Mutating a nanobody against endoribonuclease YoeB

The target is the bacterial endoribonuclease YoeB: MWKVEYTKQAVKDLEKIKQASLTSSVKGLVEILKVNPYQNPPPYEKLVGDLSGAYSRRINIKHRLVYSIDKDKRYVRILRMWTHYE

The starting nanobody, numbered sequentially along its chain, is: QVQLQESGGGLVQAGGSLRLSCAASGGIDRILIMAWFRQAPGKAREFAAGIIIILDTIDYEDSVKGRFTISRDNAKNTMYLQMNSLKPEDTAVYYCAAASPSPSLNVHVEYYYAYWGKGTQVTVSS

Predicted starting complex, target first:
């Protein structure tokens, strides 16, 4: 099992997720990450640019879960839960 | 202020079960995570089980996984810990803890919990 932790910004993003009624969708993705952060399906993207080394999974058509993986310590760090419009 | 009250501890024989309760009152709308920690005699206090309330995601320490189960009663603002197949090494004071948002969130890390109950003793005899 992989441990999951949240950055300060990801904790703030949780309030937006609750307001958008997306908590069940996020829970489903987090449970996948706890079992295997590389699981496919559902698909994920490896990010480039400013977020190089991070990964993204779709929460819905507008929102993405962005995280990093530490293979050595076997944990996943949730960085953002956000939309392109933020 | 958030106040936490544990109950349900006691003496039980190995293989037995107990159900702990943690009743929360005060500014509970601000609570993001709740957890059970335990402190065995002569040892540091350790994480046992925790829940991120907004996501309903639950983590267990490996030594209790499959034997302990967290649940919540939202109407009573109470978290429970069902402890089955108890072993003598489960003997400890069990503390309920809660946290609001902080610089980061990891349910396993004691430092992030601002609110603590006084603890309830669980003793498992051979």
């Amino acid at each position: 099992m992989w441990k999951v932790e949240y950055t300060k910004q990801a904790v703030k993003d949780l309030e937006k997720i609750k307001q958008a009624s997306l908590t069940s969708s996020v829970k489903g993705l987090v449970e996948i990450l706890k079992v295997n952060p590389y699981q496919n399906p559902p698909p994920y993207e490896k990010l480039v640019g400013d977020l190089s080394g991070a990964y993204s999974r779709r929460i819905n058509i507008k929102h993405r879960l962005v995280y990093s993986i530490d293979k050595d310590k076997r944990y996943v760090r949730i960085l953002r839960m956000w939309t392109h419009y933020e | 202020q958030v106040q936490l009250q544990e109950s349900g501890g006691g003496l039980v024989q190995a293989g037995g079960s107990l159900r702990l309760s943690c009743a929360a009152s005060g500014g509970i709308d601000r609570i993001l995570i709740m957890a059970w920690f335990r402190q065995a005699p002569g040892k540091a206090r350790e994480f046992a089980a925790g829940i991120i309330i907004i996501l309903d995601t639950i983590d267990y320490e490996d030594s209790v996984k499959g034997r302990f189960t967290i649940s919540r009663d939202n109407a009573k603002n109470t978290m429970y810990l069902q402890m089955n197949s108890l072993k003598p090494e489960d003997t400890a004071v069990y503390y309920c803890a809660a946290a609001s948002p902080s610089p980061s969130l990891n349910v396993h890390v004691e430092y992030y919990y601002a609110y603590w109950g006084k603890g309830t003793q669980v003793t498992v005899s051979s």

All structures and effects on binding described here are computed, not measured.

Does the I52E+L55W candidate hold onto the target as well as the starting design? No, it is predicted to hold on far less well. In the binder's CDR2 loop, Ile52 rests against target Tyr6, and Leu55 lies among target Tyr6, Leu14, Thr23 and Val26. The mutant cannot be placed reliably. A charge or a bulky ring may fit this largely nonpolar patch poorly, though the two effects cannot be separated.

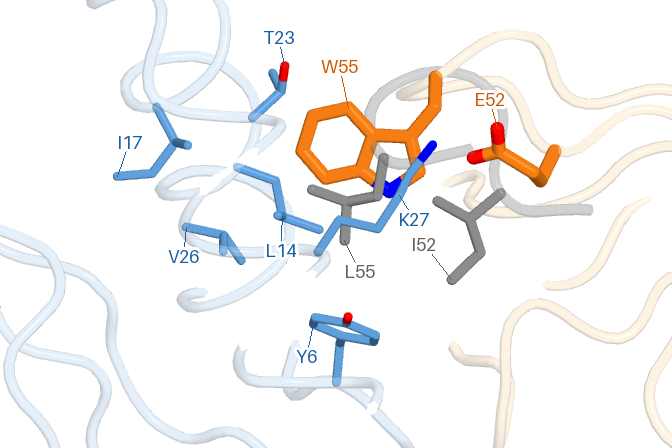
I52E+L55W near target Tyr6, Leu14, Thr23 and Val26, with old side chains gray, new ones orange and target residues blue. Each close-up shows one of several predicted models, with close polar atoms joined by dashes; the text goes by what most predictions agree on, which may be fewer bonds.

What is D56T+N106T likely to do to binding? Likely diminish it greatly. Binder Asp56 forms a salt bridge with target Lys27, while Asn106, in CDR3, hydrogen-bonds to target Glu5. Threonine cannot supply the charge for that bridge, which may be part of the cost, but the candidate has no dependable bound structure to inspect.

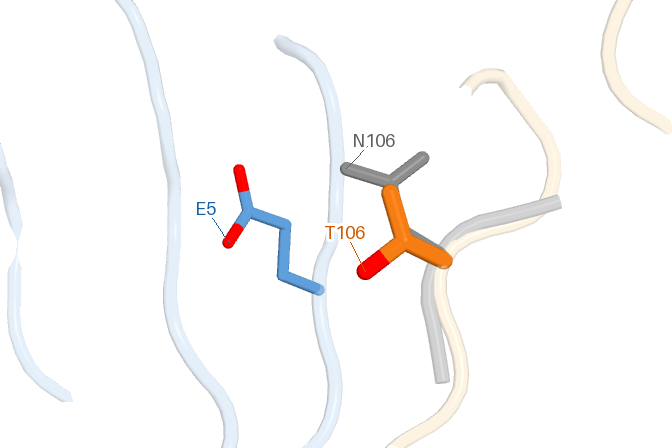
N106T beside target Glu5.

Should we expect S102G to leave binding intact, or change it? The prediction is a change for the better. This CDR3 position only grazes target Lys8, as serine or as glycine, so contacts do not explain the gain. Glycine may let the loop settle more comfortably. This candidate becomes the parent sequence, on which further mutations are made.

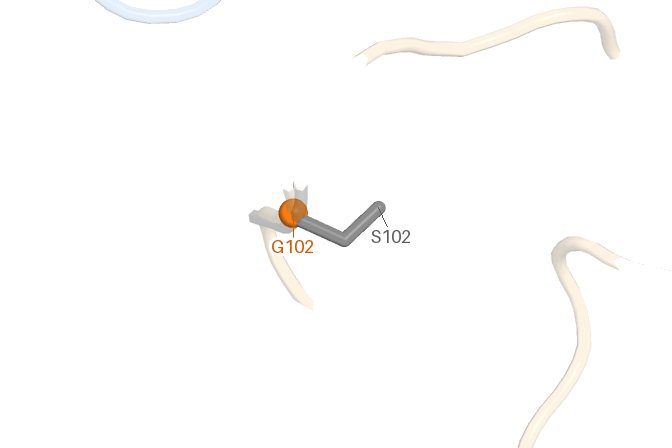
S102G in the binder's CDR3, with no target residue near enough to draw.

Is P103R+L105N expected to increase affinity? Yes, an increase is expected. Binder positions 103 and 105 keep their main-chain hydrogen bonds with target Lys8 and Tyr6, respectively. Asn105 adds a hydrogen bond to the Tyr6 backbone and touches target Val11. Elsewhere, binder Leu32 in CDR1 meets Val11, and binder Ser104 leaves target Thr7 to hydrogen-bond with Glu5. The gain may come from this wider adjustment, and both mutations join the parent sequence.

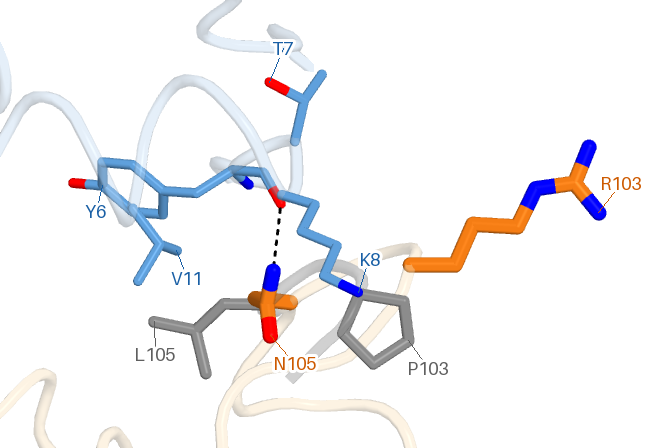
P103R+L105N alongside target Tyr6, Thr7, Lys8 and Val11.

Does R103S+H108E bind more tightly or more loosely than the parent sequence? Much more loosely, by prediction. In the parent, binder Arg103 bonds through its backbone to target Lys8, and His108 leans on target Lys3. A glutamate near that lysine sounds attractive, yet no trustworthy complex emerges, and either mutation could be responsible.

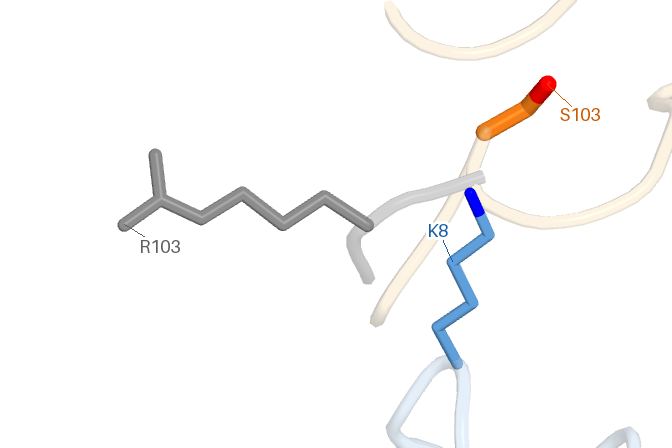
R103S near target Lys8, with the candidate laid onto the parent's pose.

Is L55E+T57N positive, negative or null for affinity? Strongly negative, most likely. Binder Leu55 occupies the patch around target Tyr6, Leu14 and Val26, and Thr57 lies against target Lys27 and Val30. The candidate's placement is uncertain. Burying a carboxylate among nonpolar side chains is usually costly, making L55E a plausible cause, although T57N may contribute.

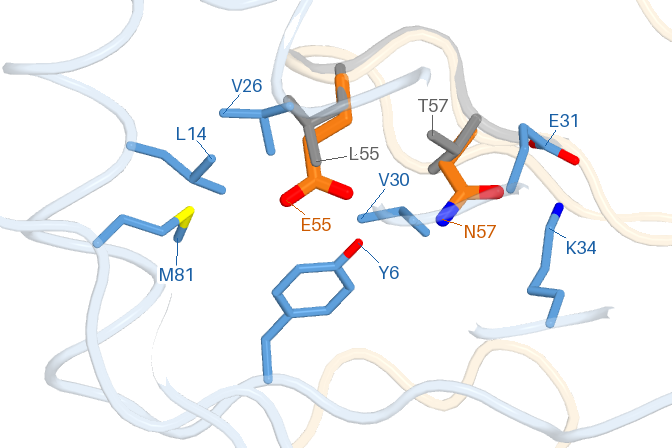
L55E+T57N superimposed on the parent's pose, among target Tyr6, Leu14, Val26, Val30, Glu31 and Lys34.

Does the I58Y candidate still hold onto the target as well as its parent? No, its modelled hold is far weaker. Binder Ile58 engages target Lys34 through a backbone hydrogen bond, which tyrosine could in principle also make. That contact does not explain the loss, and with no reliable mutant complex, a disturbance of CDR2 by the larger ring is only a guess.

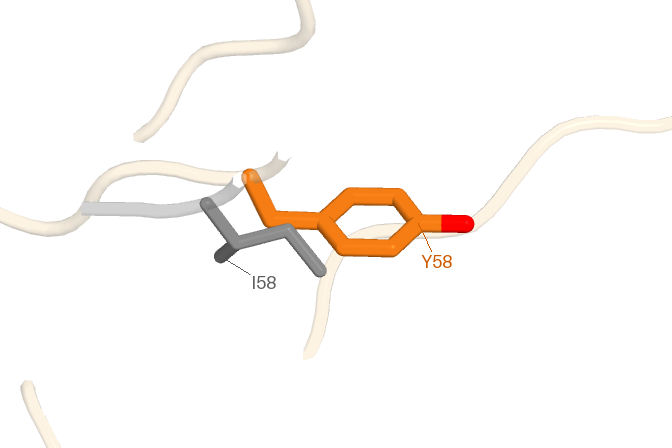
I58Y in the binder's CDR2, with no target residue near enough to draw.

What is N106V likely to do to binding? Likely diminish it sharply. Binder Asn106 sits against target Glu5, and with valine there the nanobody finds no convincing position on the target. The old contact alone does not reveal why valine fares poorly in this parent sequence.

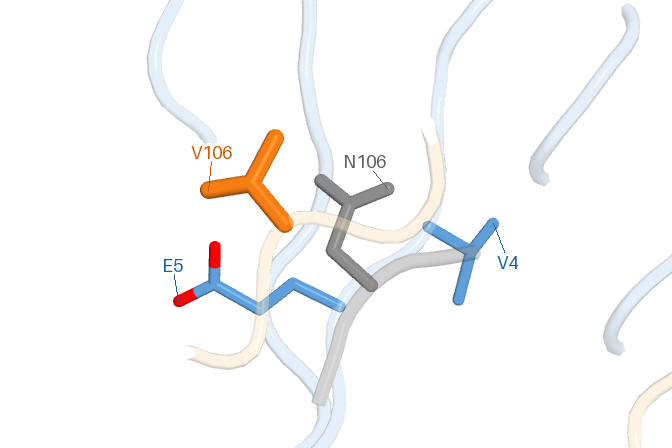
N106V laid onto the parent's pose, beside target Val4 and Glu5.

Should T57S+N105V leave binding intact, or change it? It is predicted to change it for the better. Binder Ser57 trades threonine's packing against target Lys27 and Val30 for a hydrogen bond to Lys34. Binder Val105 keeps the main-chain pairing and packing with target Tyr6, but drops asparagine's extra hydrogen bond and its contact with Val11. Binder Ser104 returns from target Glu5 to Thr7, and binder Pro101 eases away from Val11. Valine favors extended backbones, which may suit pairing with the target's strand, though neither mutation is tested alone. Both are carried forward.

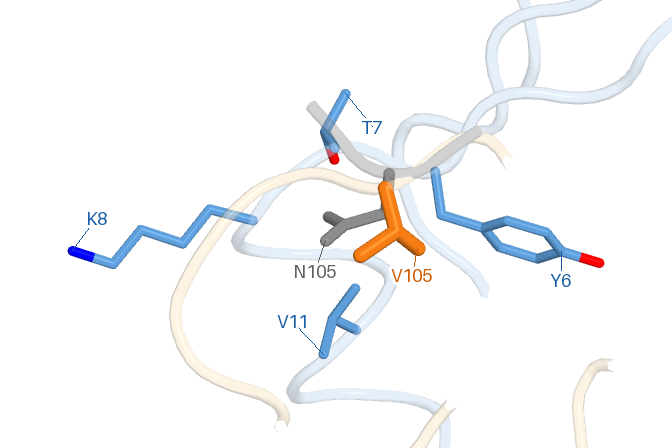
N105V alongside target Tyr6, Thr7, Lys8 and Val11.

Is I54S+R103T expected to increase affinity? No, a large decrease is expected. Binder Ile54 packs against Leu14 and Lys18 on a target helix, whereas serine only brushes Leu14 and Thr23. Binder position 103 has just glancing contact with target Lys8 and Val11 either way, so lost hydrophobic packing at 54 is the likelier explanation.

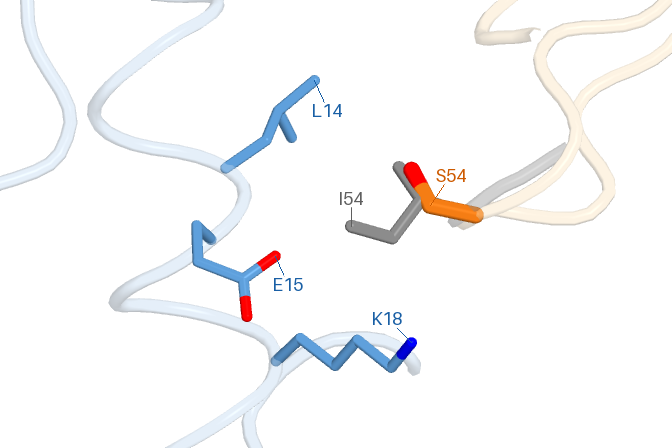
I54S facing target Leu14, Glu15 and Lys18.

Does V105N+Y112F bind more tightly or more loosely than the parent sequence? Far more loosely, according to the prediction. Binder Val105 pairs with target Tyr6, while Tyr112 scarcely reaches target Glu5, and the mutant's contacts cannot be assigned with confidence. Asparagine at 105 belongs to an earlier improved candidate, so the trouble may lie in its present surroundings or in removing the Tyr112 hydroxyl.

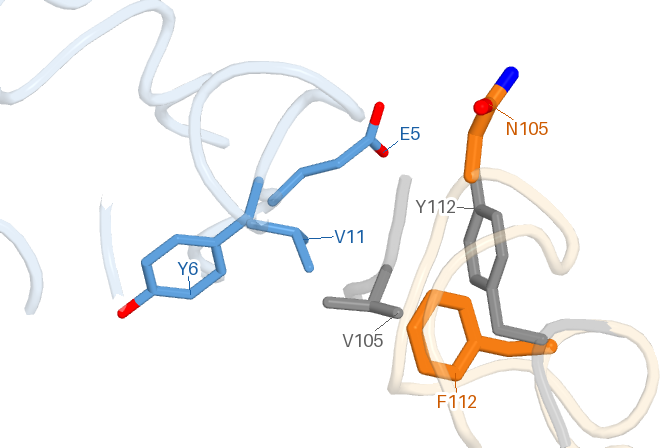
V105N+Y112F superimposed on the parent's pose, near target Glu5, Tyr6 and Val11.

How does P101H+S104I rate for affinity: positive, negative or null? Very negative, most likely. Binder Pro101 skims target Val11, and histidine makes no lasting contact. Binder Ile104 lies against target Glu5, where serine lay against Thr7. Binder Arg103 regains its backbone bond to target Lys8, but Val105 shifts its packing from target Tyr6 to Val11. The pair may move CDR3 into a poorer fit along the strand.

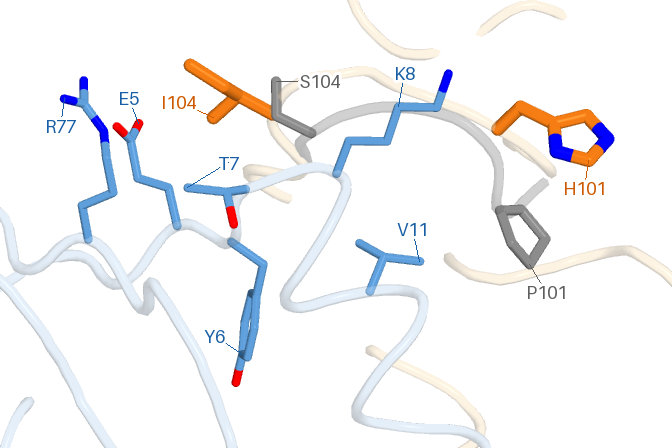
P101H+S104I near target Glu5, Tyr6, Thr7, Lys8 and Val11.

Does the I54Y+D56W candidate keep as good a hold on the target? No, its predicted hold is much poorer. Binder Tyr54 retains contact with target Leu14 and Lys18 and adds Glu15. Binder Trp56 preserves the backbone hydrogen bond to target Lys27 but loses the salt bridge, and binder Val105 again slides from target Tyr6 to Val11. The added aromatic bulk apparently does not make up for the missing charge pair, and may itself be a burden.

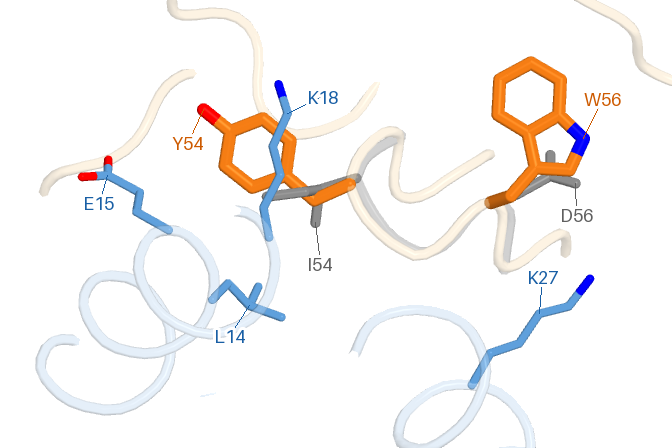
I54Y+D56W with target Leu14, Glu15, Lys18 and Lys27.

What is N106V likely to do now that the parent sequence carries Ser57 and Val105? Likely diminish binding greatly. Binder Val106 keeps asparagine's contact with target Glu5 and also reaches Tyr75, while binder Leu32 loses touch with target Val11. A local gain may thus come at a price elsewhere, though these contacts hardly explain so large a drop.

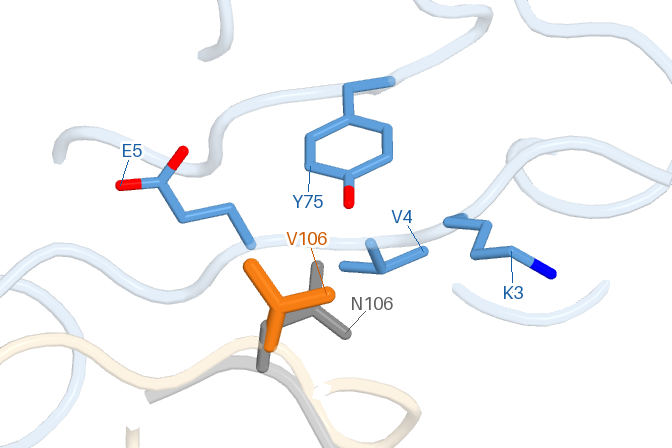
N106V among target Lys3, Val4, Glu5 and Tyr75.

Should we expect I52L+N106V to leave binding intact, or change it? Expect a change for the better. Binder Leu52 keeps the contact with target Tyr6 and extends to Leu14. Binder Val106 again adds target Tyr75 to Glu5, this time without Leu32 losing its contact, although binder Ile54 lets go of target Lys18. Since N106V alone does badly in the same parent, I52L makes the difference, perhaps by filling the nonpolar patch better. Whether leucine needs the valine is untested. Both enter the parent sequence.

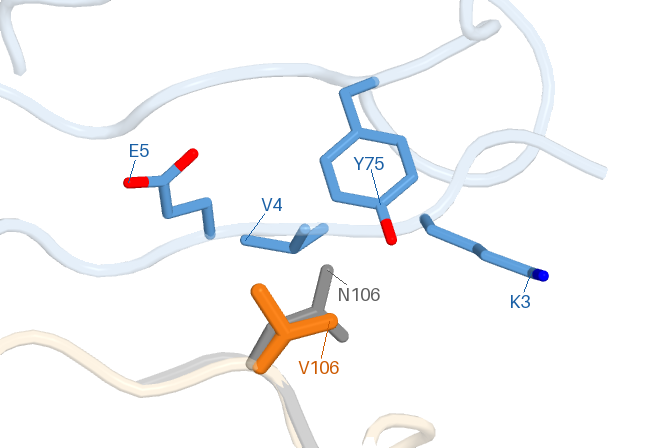
N106V, made together with I52L, among target Lys3, Val4, Glu5 and Tyr75.

Is R103Y expected to increase affinity? No, essentially no change is expected. Arginine and tyrosine both make only slight contact with target Lys8 and Val11, suggesting that this side chain contributes little. Binder Ile54 regains target Lys18 without evident benefit, and the parent sequence keeps Arg103.

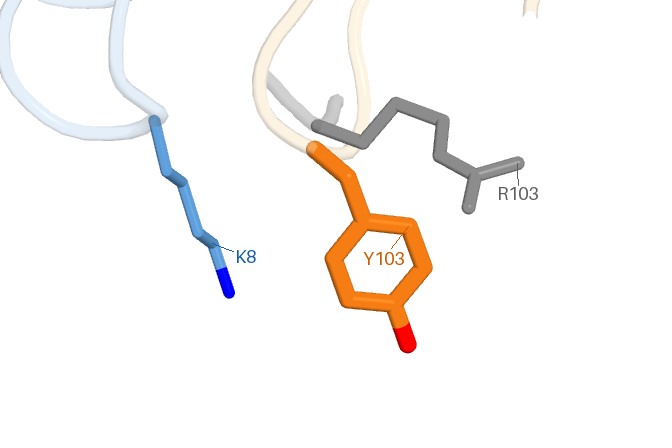
R103Y beside target Lys8.

Does L52F bind more tightly or more loosely than the parent sequence? More loosely, as modelled. Binder Phe52 touches target Tyr6 and Leu14 just as leucine does, and binder Ile54 recovers target Lys18. No lost contact accounts for the decline, so the larger, rigid ring may simply fit less well. Leu52 stays.

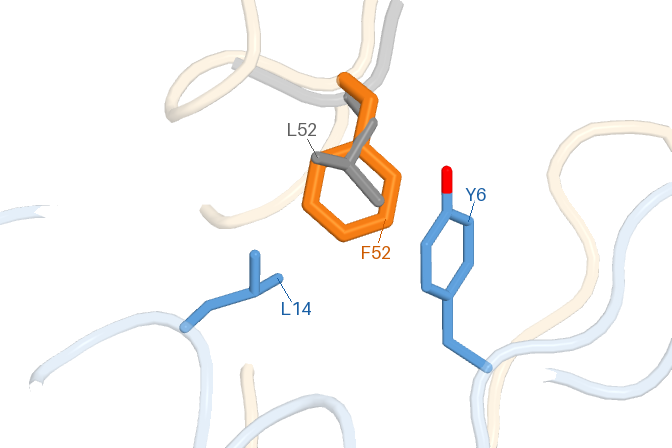
L52F against target Tyr6 and Leu14.

Is L55I positive, negative or null for affinity? Null, most likely. Binder Ile55 keeps target Thr23 and Val26 but exchanges Tyr6 and Leu14 for Lys27 and Val30, while binder Ile54 picks up target Lys18. One set of packing contacts appears to stand in for another. The parent sequence retains Leu55.

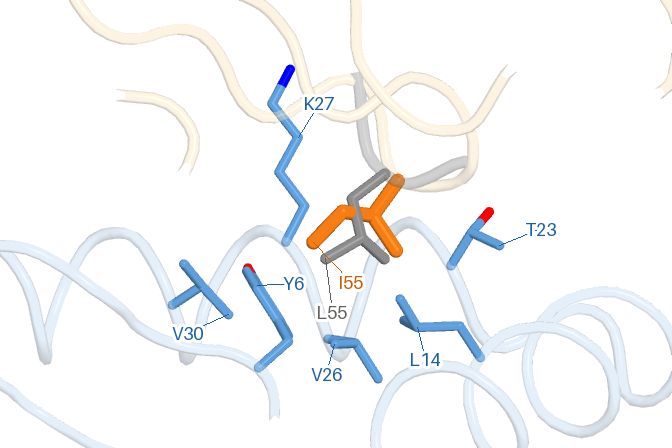
L55I among target Tyr6, Leu14, Thr23, Val26, Lys27 and Val30.

Does the V106P candidate hold onto the target as well as its parent? No, it is computed to hold on far less well. Binder Val106 packs against target Glu5 and Tyr75, whereas proline hardly reaches Glu5. Binder Ser104, Val105 and Leu52 also lose their packing with target Thr7, Tyr6 and Leu14, respectively, though Ile54 regains target Lys18. Proline's constrained backbone probably distorts the stretch of CDR3 that follows the target's strand, and the mutation is not kept.

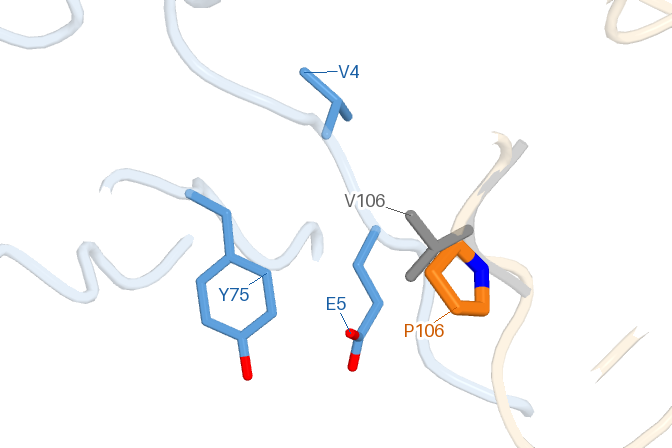
V106P near target Val4, Glu5 and Tyr75.

The best design overall carries I52L+T57S+S102G+P103R+L105V+N106V and is predicted to bind far better than the starting nanobody, with a confidently modelled interface. Its sequence is: QVQLQESGGGLVQAGGSLRLSCAASGGIDRILIMAWFRQAPGKAREFAAGILIILDSIDYEDSVKGRFTISRDNAKNTMYLQMNSLKPEDTAVYYCAAASPGRSVVVHVEYYYAYWGKGTQVTVSS

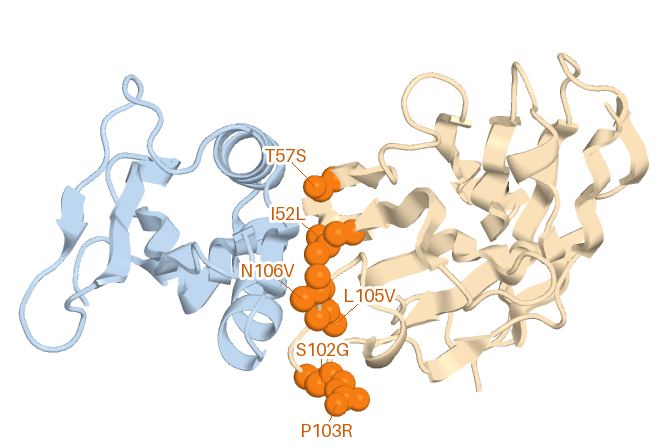
The whole final complex, with the target pale blue, the binder pale orange and side chains that differ from the start as orange spheres.

Against YoeB, the predictions favor a binder whose CDR2 covers the patch around target Tyr6, Leu14, Thr23 and Val26 with medium-sized aliphatic side chains: leucine at 52, isoleucine at 54, and leucine or isoleucine at 55. They favor polar partners along the adjoining helix, where binder Asp56 and Asp59 form salt bridges with target Lys27 and Lys34, respectively. Binder Ser57 hydrogen-bonds to target Glu31 and Lys34, and Ile58 holds Lys34 through a backbone bond.

In CDR3, the predictions favor glycine at 102 and an undistorted run along the target's strand, with binder Ser104 on target Thr7, Val105 paired with target Tyr6, and His108 on target Lys3. Binder Leu32 supports this from CDR1 by touching target Val11. Valine at binder 106 reaches target Glu5 and Tyr75 but is favored only alongside Leu52, while binder position 103 accepts arginine or tyrosine.

The predictions argue against proline at binder position 106, tyrosine at 58 and phenylalanine at 52. Less certainly, because these mutations come in pairs, they also argue against putting acidic or very bulky residues into the nonpolar patch, shrinking Ile54 to serine, and removing the charge of Asp56.